# A nanobody against DinB, variant by variant

The target is the bacterial damage-inducible protein DinB.

Target sequence: MTPEQAQVVVQLYCQDAATEAPTTRKVIAAVPAAKGAYAPHPTSTSALDLAWHIASSEVWFLNGVAAGNFPMEENKRPDSVRTPADVLAWYDSHFGPALEAARNISPELAAREIDFFGVVKLPNALYLGFMIKHSVHHRGQLSAYLRPMGAKVPSIYGGSADEPFEAAAATA

Starting nanobody, numbered sequentially along the chain: QLQLVESGGGLVQAGGSLRLSCTASGSTFAMGWFRQGPGKEREFVAVIFVIFGDTYYVDSVKGRFTISRDNAKNTLYLQMNSLKSEDTAVYYCAALEDMYKGKKYWGKGTRVTVSS

Here is the predicted structure of the unmutated complex.
Amino acid sequence: MTPEQAQVVVQLYCQDAATEAPTTRKVIAAVPAAKGAYAPHPTSTSALDLAWHIASSEVWFLNGVAAGNFPMEENKRPDSVRTPADVLAWYDSHFGPALEAARNISPELAAREIDFFGVVKLPNALYLGFMIKHSVHHRGQLSAYLRPMGAKVPSIYGGSADEPFEAAAATA
Amino acid sequence: QLQLVESGGGLVQAGGSLRLSCTASGSTFAMGWFRQGPGKEREFVAVIFVIFGDTYYVDSVKGRFTISRDNAKNTLYLQMNSLKSEDTAVYYCAALEDMYKGKKYWGKGTRVTVSS
């Protein structure tokens, strides 16, 4: 991948991340404050931990791309993040700066092959694609938790039973 | 502790095929194959990102090797076709349990010998 190609890929994925963030925020916001411990099965991730995983993983990928390095870390939900509102507040304060850091990397850094824990070594720009796929996948998972929790399901890429196309067009 | 158990290695003539298997004892974020030829360092062969299904290969095996996973059996496969003598190596299954911790788990390896 040339630096010029990688720069275009970074801009495309960062625009996608910016476009997706309001929808991701809506799905997290739909989790009832009292239902954070809900999981569809005892071995499943809870709604609150899944919301945290979505938000924290986006920031982790964006910062990793910006730094050209994916450090090992325990991404445990902080003790201060106890509700969906706490996850949203954290997301709102961390996503924007992380997105801008990734958006502004040099073409050389965008094209640089970056090690991902010794499993694969890819052009840095391609890890933004992982971030988007990971976020969209888990957002779909969390959305599927909502109705069993007695919550409304927001629109994602189209209408839902609770939120027809009008709301999706208004928040895009 | 995540455990990985490989099988399927053996002796095969050039142009032949083998299928390697690796069963994982628990959840994984990514699974892949590495190999170590005589007197060489361990090198990446192929990886699958379990949730996404995305696959990546080293250039020397593209079009000849196919990585896949059976989620129900928690088993990783490597279908190796059109084998060449340079594919002779010990093949290791590897896994990342978690996206963030970065700890790799390794199988014991299975030997593949390609005779010409």
């Amino acid at each position: 991948m040339t630096p010029e190609q990688a720069q275009v890929v970074v801009q495309l994925y960062c625009q996608d991340a910016a476009t997706e963030a309001p929808t991701t925020r809506k799905v997290i916001a739909a989790v009832p404050a009292a239902k954070g411990a809900y999981a569809p099965h005892p071995t499943s991730t809870s709604a609150l931990d899944l919301a945290w995983h979505i938000a924290s993983s986006e920031v982790w990928f964006l910062n990793g791309v910006a730094a050209g390095n994916f450090p090992m870390e325990e991404n445990k939900r902080p003790d201060s993040v106890r509700t969906p509102a706490d996850v949203l507040a954290w997301y709102d304060s961390h996503f924007g700066p992380a997105l801008e850091a990734a958006r502004n990397i040099s073409p050389e850094l965008a094209a640089r092959e970056i090690d991902f824990f010794g499993v694969v070594k890819l052009p840095n720009a391609l890890y933004l694609g992982f971030m988007i796929k990971h976020s969209v996948h888990h957002r779909g998972q969390l959305s599927a938790y909502l109705r069993p929790m007695g919550a409304k399901v927001p629109s994602i890429y189209g209408g839902s039973a609770d939120e027809p196309f009008e709301a999706a067009a208004a928040t895009a | 502790q995540l455990q990985l158990v490989e099988s399927g290695g053996g002796l095969v003539q050039a142009g032949g095929s083998l299928r390697l298997s690796c069963t994982a004892s628990g959840s994984t974020f990514a699974m892949g194959w590495f190999r170590q030829g005589p007197g060489k360092e361990r090198e990446f062969v192929a990886v699958i990102f379990v949730i996404f299904g995305d696959t990546y290969y080293v250039d020397s095996v593209k079009g000849r090797f196919t990585i896949s996973r059976d989620n129900a059996k928690n088993t990783l496969y490597l279908q190796m076709n059109s084998l060449k003598s340079e594919d002779t190596a010990v093949y290791y299954c590897a896994a990342l349990e978690d996206m963030y911790k970065g700890k790799k788990y390794w199988g014991k390896g299975t030997r593949v010998t390609v005779s010409s």

Every structure and binding outcome here comes from computation, and none has been measured.

## Variant 1

The nanobody takes valine in place of Ala30 in CDR1 and methionine in place of Tyr56 at the edge of CDR2. The starting design has no reliable docking position, so neither old residue has assignable contacts. The pair comes out behind in the prediction, and its placement is also too uncertain to explain why.

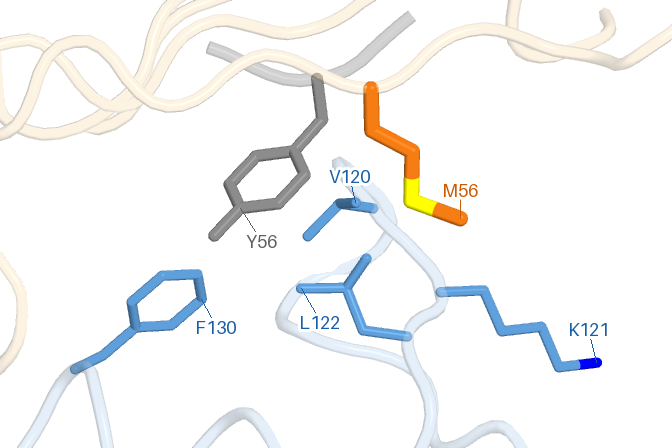
Methionine in place of Tyr56, with the old side chain gray, the new one orange, and target Val120, Leu122 and Phe130 blue. Here and below, any dashes link polar atoms that lie close in one sampled model; some don't hold up in repeat predictions, and the text doesn't count them.

## Variant 2

Asparagine goes in place of Ile51 in the starting design's CDR2. This is computed to be unfavorable, again without trustworthy contacts to interpret.

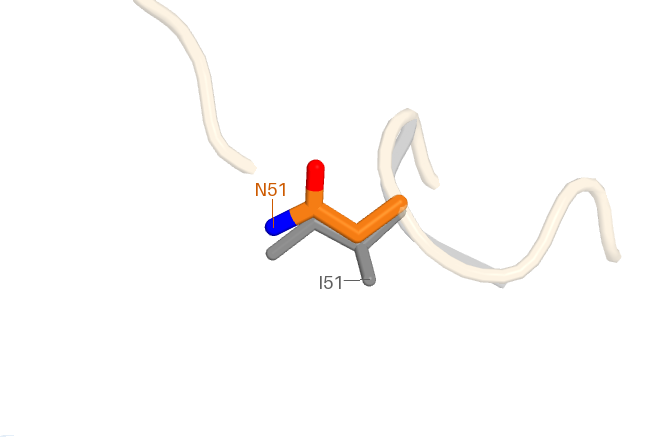
Asparagine in place of Ile51, with the old binder overlaid on the new pose and no target residue near enough to draw.

## Variant 3

This variant combines asparagine in place of Tyr56 with leucine in place of Tyr100 in CDR3. It is inferior to the start by the score, and its binding mode stays unresolved.

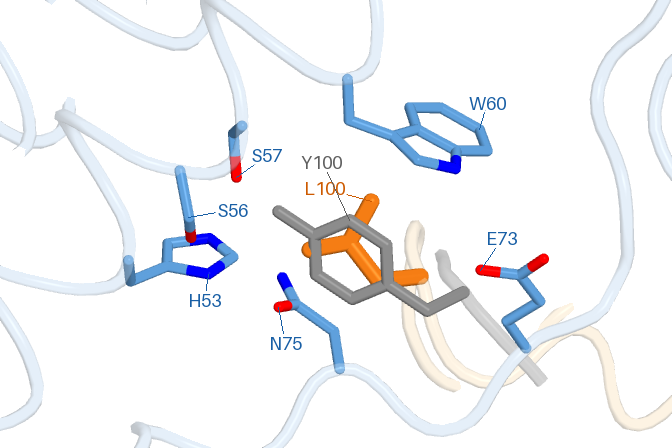
Leucine in place of Tyr100, with target Ser56, Trp60 and Glu73.

## Variant 4

The binder carries leucine in place of Ile51 and isoleucine in place of Lys101 in CDR3. It is predicted to bind more weakly than the start, with no dependable geometry to suggest a cause.

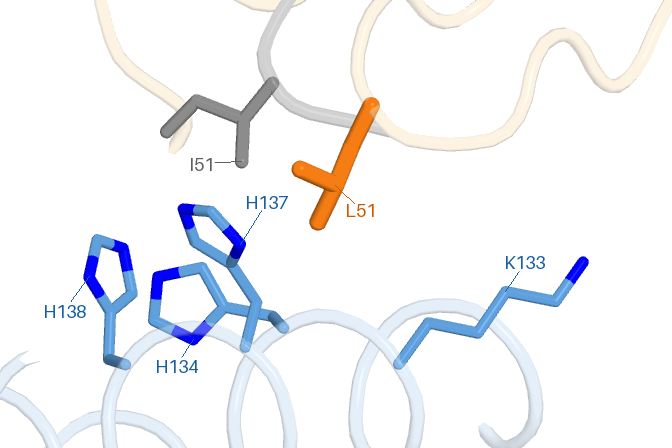
Leucine in place of Ile51, with target Lys133, His134, His137 and His138.

## Variant 5

Tyrosine in place of Ile51 accompanies two CDR3 substitutions, leucine in place of Gly102 and asparagine in place of Lys104. The set is expected to reduce affinity. Docking remains uncertain, and the starting design is still the incumbent.

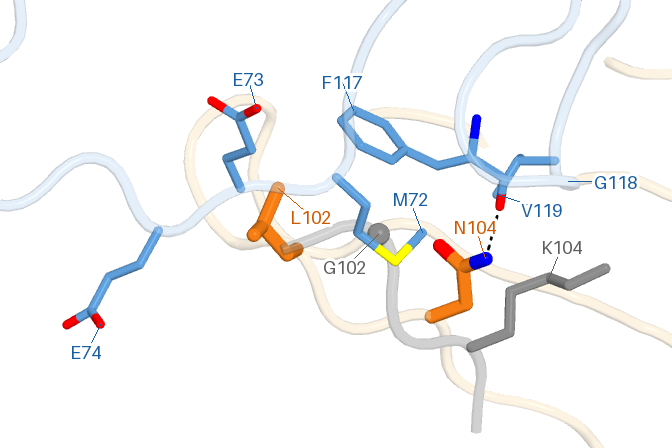
Asparagine in place of Lys104 and leucine in place of Gly102, with target Met72, Glu73 and Phe117.

## Variant 6

Lysine goes in place of Tyr100, whose partners in the starting design are unknown. This comes out far ahead in the prediction and becomes the incumbent.

The nanobody now has a well-defined placement. Its Lys100 hydrogen-bonds to target Ser56, lies against Trp60, and meets Glu73 through both a salt bridge and a backbone-to-backbone hydrogen bond. A flexible chain with a positive tip plausibly suits this aromatic and acidic neighborhood.

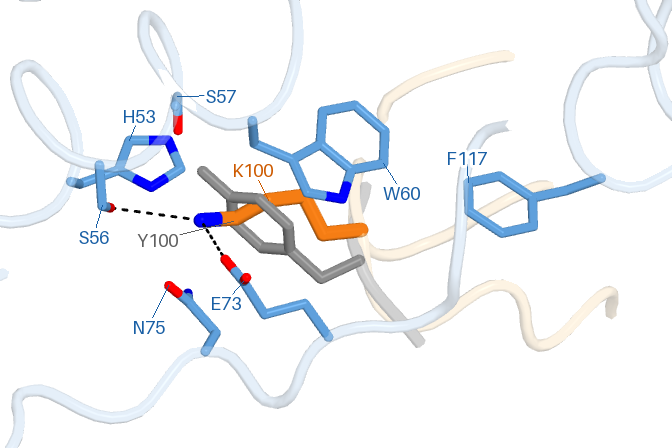
Lysine in place of Tyr100, with target Ser56, Trp60 and Glu73.

## Variant 7

Next is arginine in place of Lys101, which grazes target loop residues Met72, Glu73 and Asn75. Predicted binding is essentially unchanged, so the incumbent stays. Arginine skims the same residues and Glu74, apparently gaining little from its larger charged group.

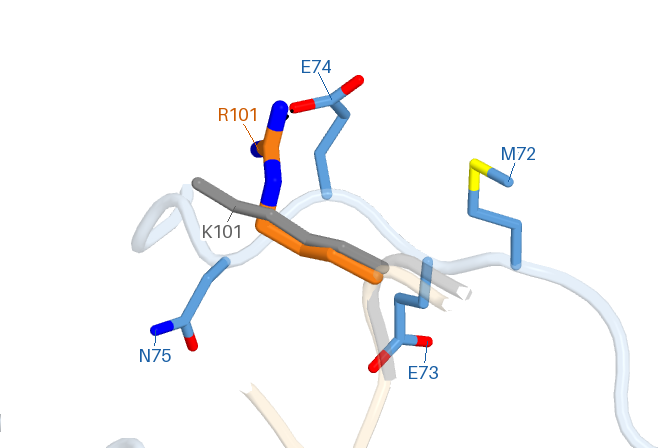
Arginine in place of Lys101, with target Met72, Glu73, Glu74 and Asn75.

## Variant 8

The substitutions are glutamine in place of Phe52, which rests on target helix residues Phe130, Lys133 and His134, and phenylalanine in place of Tyr56, which contacts target Leu122 and Phe130. The variant is about level by the score and is not kept.

Gln52 retains only target Lys133, while Phe56 adds target Val120 and binder Asp54 settles against target Phe130. Losses and gains may cancel.

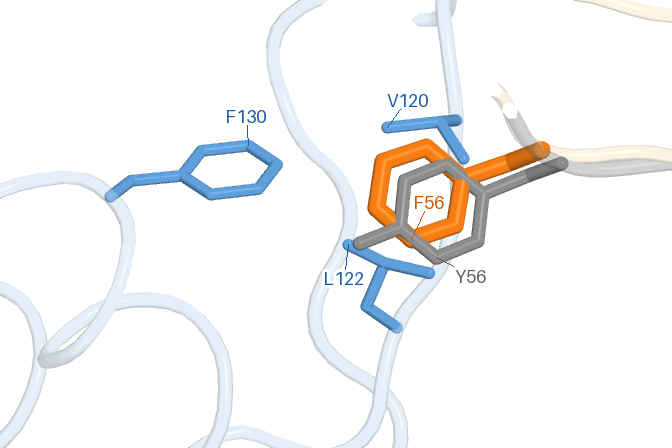
Phenylalanine in place of Tyr56, with target Val120, Leu122 and Phe130.

## Variant 9

Glutamine in place of Tyr56 comes with alanine in place of Gly102. The tyrosine lies on target Leu122 and Phe130, and the glycine brushes target Met72 and Phe117. The pair is computed to be strongly unfavorable. Reliable docking is lost, perhaps because a polar amide suits the hydrophobic patch poorly, or because CDR3 needs glycine's flexibility.

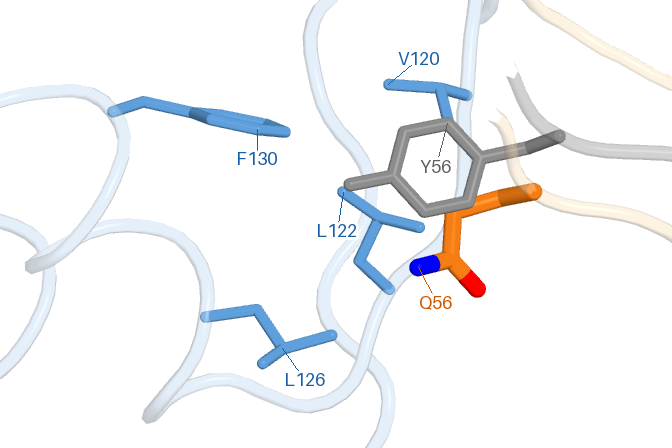
Glutamine in place of Tyr56, with target Val120, Leu122, Leu126 and Phe130.

## Variant 10

The binder takes leucine in place of Phe49, which contacts target Val120 and Phe130, and serine in place of Tyr56, which covers target Leu122 and Phe130. It is predicted to bind much more weakly. No convincing placement survives. Removing both rings from one hydrophobic surface is a likely cause, though their contributions cannot be separated.

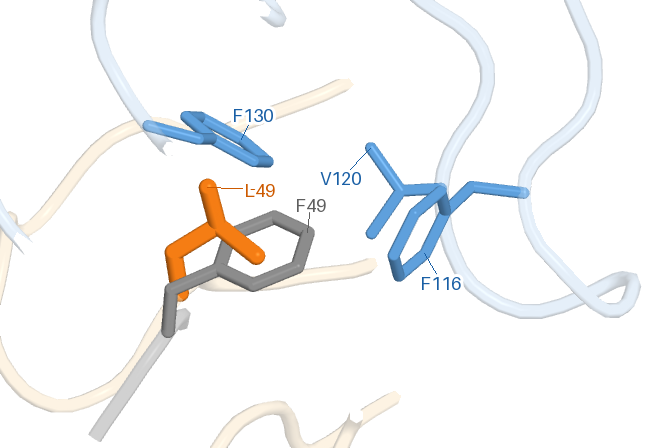
Leucine in place of Phe49, with target Phe116, Val120 and Phe130.

## Variant 11

Here methionine stands in place of Phe52, which meets target Phe130, Lys133 and His134, and serine in place of Asp54, which forms a salt bridge with target Lys133. The pair is superior by the score and is carried forward.

Met52 keeps target Phe130 and Lys133, which Ser54 only grazes. Binder Met99 gains packing against target Ser57, while binder Lys104 loses it against target Gly118. With a salt bridge gone, these contacts do not readily explain the improvement.

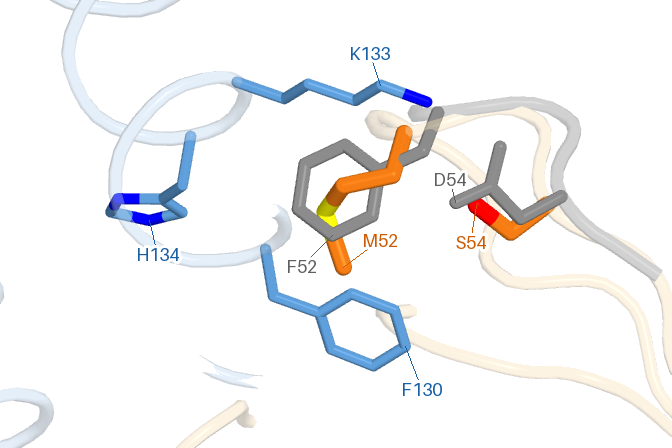
Methionine in place of Phe52 and serine in place of Asp54, with target Phe130, Lys133 and His134.

## Variant 12

Isoleucine goes in place of Met52, which sits on target Phe130 and Lys133, and tyrosine in place of Lys100, which engages target Ser56, Trp60 and Glu73. The variant comes out far behind in the prediction.

Yet Ile52 adds target His134, and Tyr100 hydrogen-bonds to target Ser56, Ser57 and Asn75 while retaining Trp60. Binder Asp98 loses its hydrogen bond to target Asn75. The contacts hardly account for the drop, but variant 6 makes removal of the lysine the likelier cause.

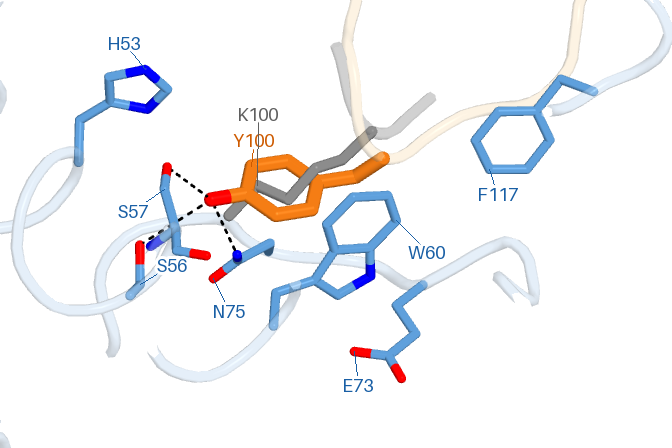
Tyrosine in place of Lys100, with target Ser56, Ser57, Trp60, Glu73 and Asn75.

## Variant 13

Proline in place of Phe29, which leans on target Phe116, is paired with serine in place of Gly102, which lightly touches target Met72 and Phe117. This is expected to reduce affinity sharply. The docking becomes uncertain, possibly through lost aromatic packing or through backbone restriction in either binder loop.

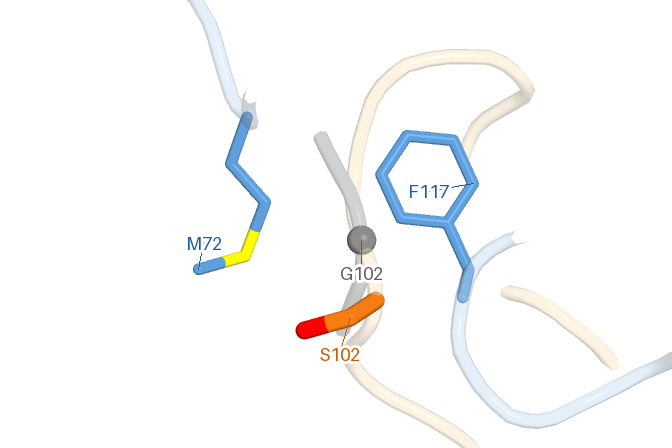
Serine in place of Gly102, with target Met72 and Phe117.

## Variant 14

CDR3 receives glutamate in place of Asp98, which hydrogen-bonds to target Asn75, and phenylalanine in place of Met99, which lies among target Ser57, Trp60, Phe61 and His134. The pair is computed to be favorable and becomes the incumbent.

Glu98 hydrogen-bonds to target His53, His134 and His138, and Phe99 rests against target Thr45 and His53. Glutamate's extra reach may suit this histidine cluster, although neither substitution is tested alone.

The wider interface shifts too. Binder Phe29 gains target Phe61 and His134, and binder Ile51 also reaches that histidine. Binder Tyr56 leaves target Phe130, and binder Lys100 releases target Ser56 and Trp60.

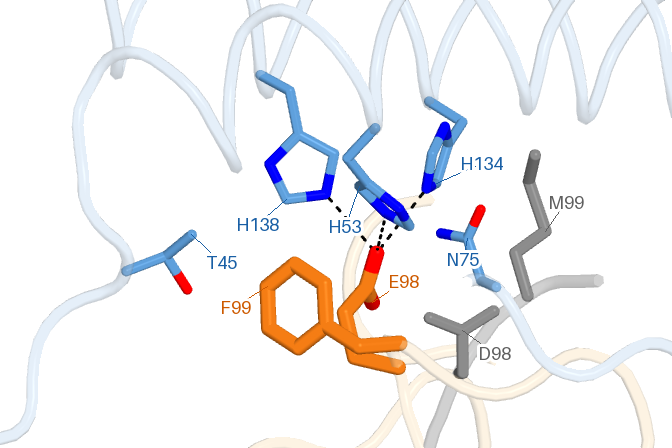
Phenylalanine in place of Met99 and glutamate in place of Asp98, with the old binder overlaid on the new pose beside target Thr45, His53, His134 and His138.

## Variant 15

This variant has isoleucine in place of Met52, asparagine in place of Ser54 and aspartate in place of Glu97. Met52 contacts target Phe130 and Lys133, Ser54 skims that phenylalanine, and Glu97 has no consistent target partner. The result is predicted to bind more tightly, and all three are kept.

Ile52 extends its packing to target His134, Asn54 hydrogen-bonds to target Lys133, and binder Tyr56 regains target Phe130. Asp97 remains unengaged. A closer fit along the target helix is plausible, though an indirect effect from Asp97 cannot be excluded.

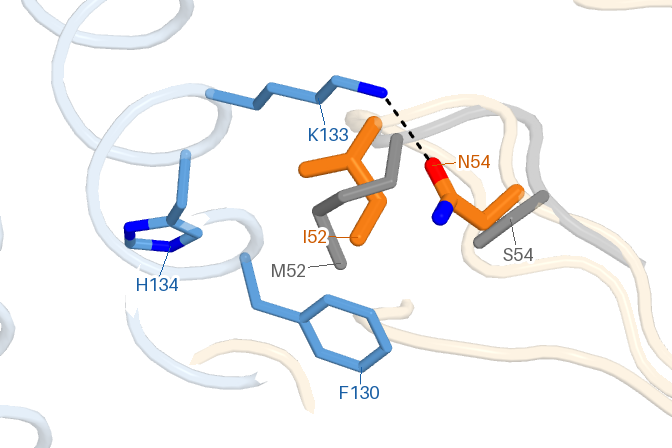
Isoleucine in place of Met52 and asparagine in place of Ser54, with target Phe130, Lys133 and His134.

## Variant 16

Methionine goes in place of Lys101 and histidine in place of Lys104. In this incumbent, Lys101 hydrogen-bonds to target Ser57, lies against Ser57, Trp60 and Glu73, and pairs with the Glu73 backbone. Lys104 hydrogen-bonds to the backbone of target Phe117. The variant is inferior by the score.

Met101 keeps target Trp60 and Glu73 but loses Ser57, while His104 preserves the bond to target Phe117 and adds packing there. Losing the charged, hydrogen-bonding tip of Lys101 may outweigh that gain.

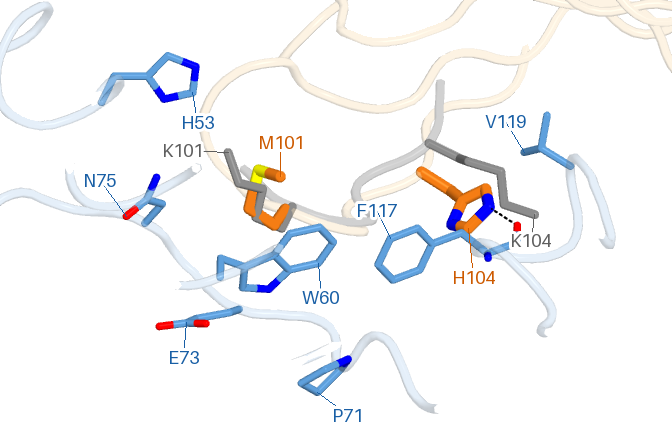
Methionine in place of Lys101 and histidine in place of Lys104, with target Trp60, Glu73 and Phe117.

## Variant 17

The substitutions are serine in place of Glu98, tyrosine in place of Lys101 and leucine in place of Gly102. Glu98 engages the target's histidine cluster, Lys101 meets target Ser57, Trp60 and Glu73, and Gly102 grazes target Met72 and Phe117. The set is computed to be highly unfavorable.

Ser98 finds no lasting partner, and Tyr101 and Leu102 make only glancing contacts. Binder Phe29, Ile51 and Phe99 lose target Phe61, His134 and Thr45, respectively, suggesting that disturbing CDR3 loosens the surrounding interface.

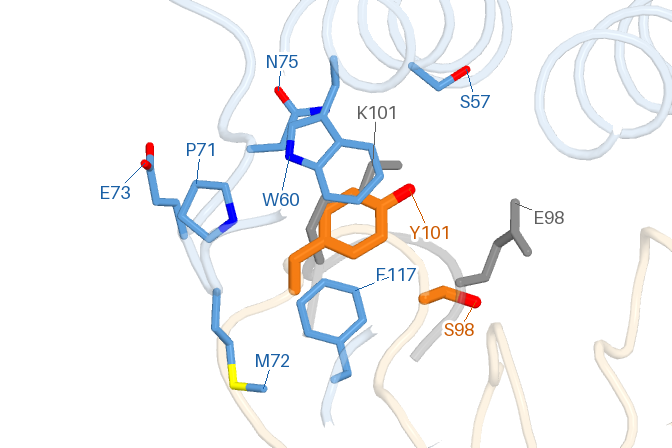
Tyrosine in place of Lys101 and serine in place of Glu98, with target Ser57, Trp60, Met72 and Glu73.

## What the predictions favor against DinB

The best design is variant 15, far ahead of the start in the prediction and with a confidently modelled interface. It differs from the start by carrying Ile52, Asn54, Asp97, Glu98, Phe99 and Lys100.

Final sequence: QLQLVESGGGLVQAGGSLRLSCTASGSTFAMGWFRQGPGKEREFVAVIFVIIGNTYYVDSVKGRFTISRDNAKNTLYLQMNSLKSEDTAVYYCAALDEFKKGKKYWGKGTRVTVSS

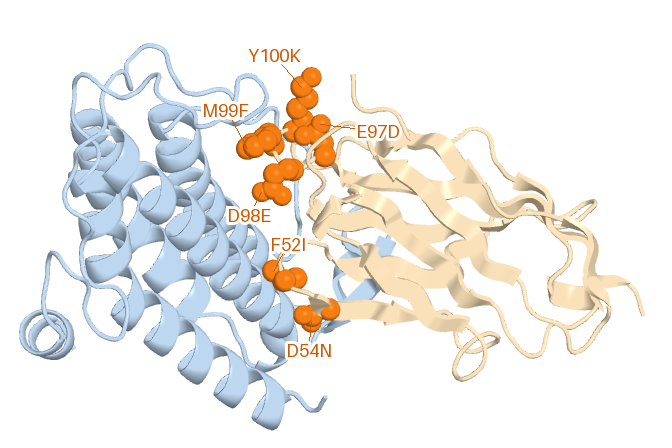
The whole final complex, with the target pale blue, the binder pale orange and side chains that differ from the start as orange spheres.

The predictions favor hydrophobic coverage of target Phe116, Phe117, Val119, Val120, Leu122 and Phe130, supplied by binder Phe29, Val47, Phe49, Tyr56 and Leu96. Along the target helix bearing Lys133 and His134, they favor aliphatic side chains at binder positions 51 and 52, with a hydrogen-bonding amide at 54.

In CDR3, the preferred arrangement has Glu98 reaching the target histidines, Phe99 against target Thr45 and His53, Lys101 at target Ser57, Trp60 and Glu73, and Lys104 bonded to the backbone of target Phe117. Lysine at binder position 100 gives the only gain isolated to one substitution, although Lys101 eventually occupies much the same patch.

The predictions argue against restoring tyrosine at binder position 100. They also disfavor combinations that remove the rings at 29, 49 or 56, strip the charge from 98 or 101, or enlarge Gly102, though each of those warnings rests on substitutions made together.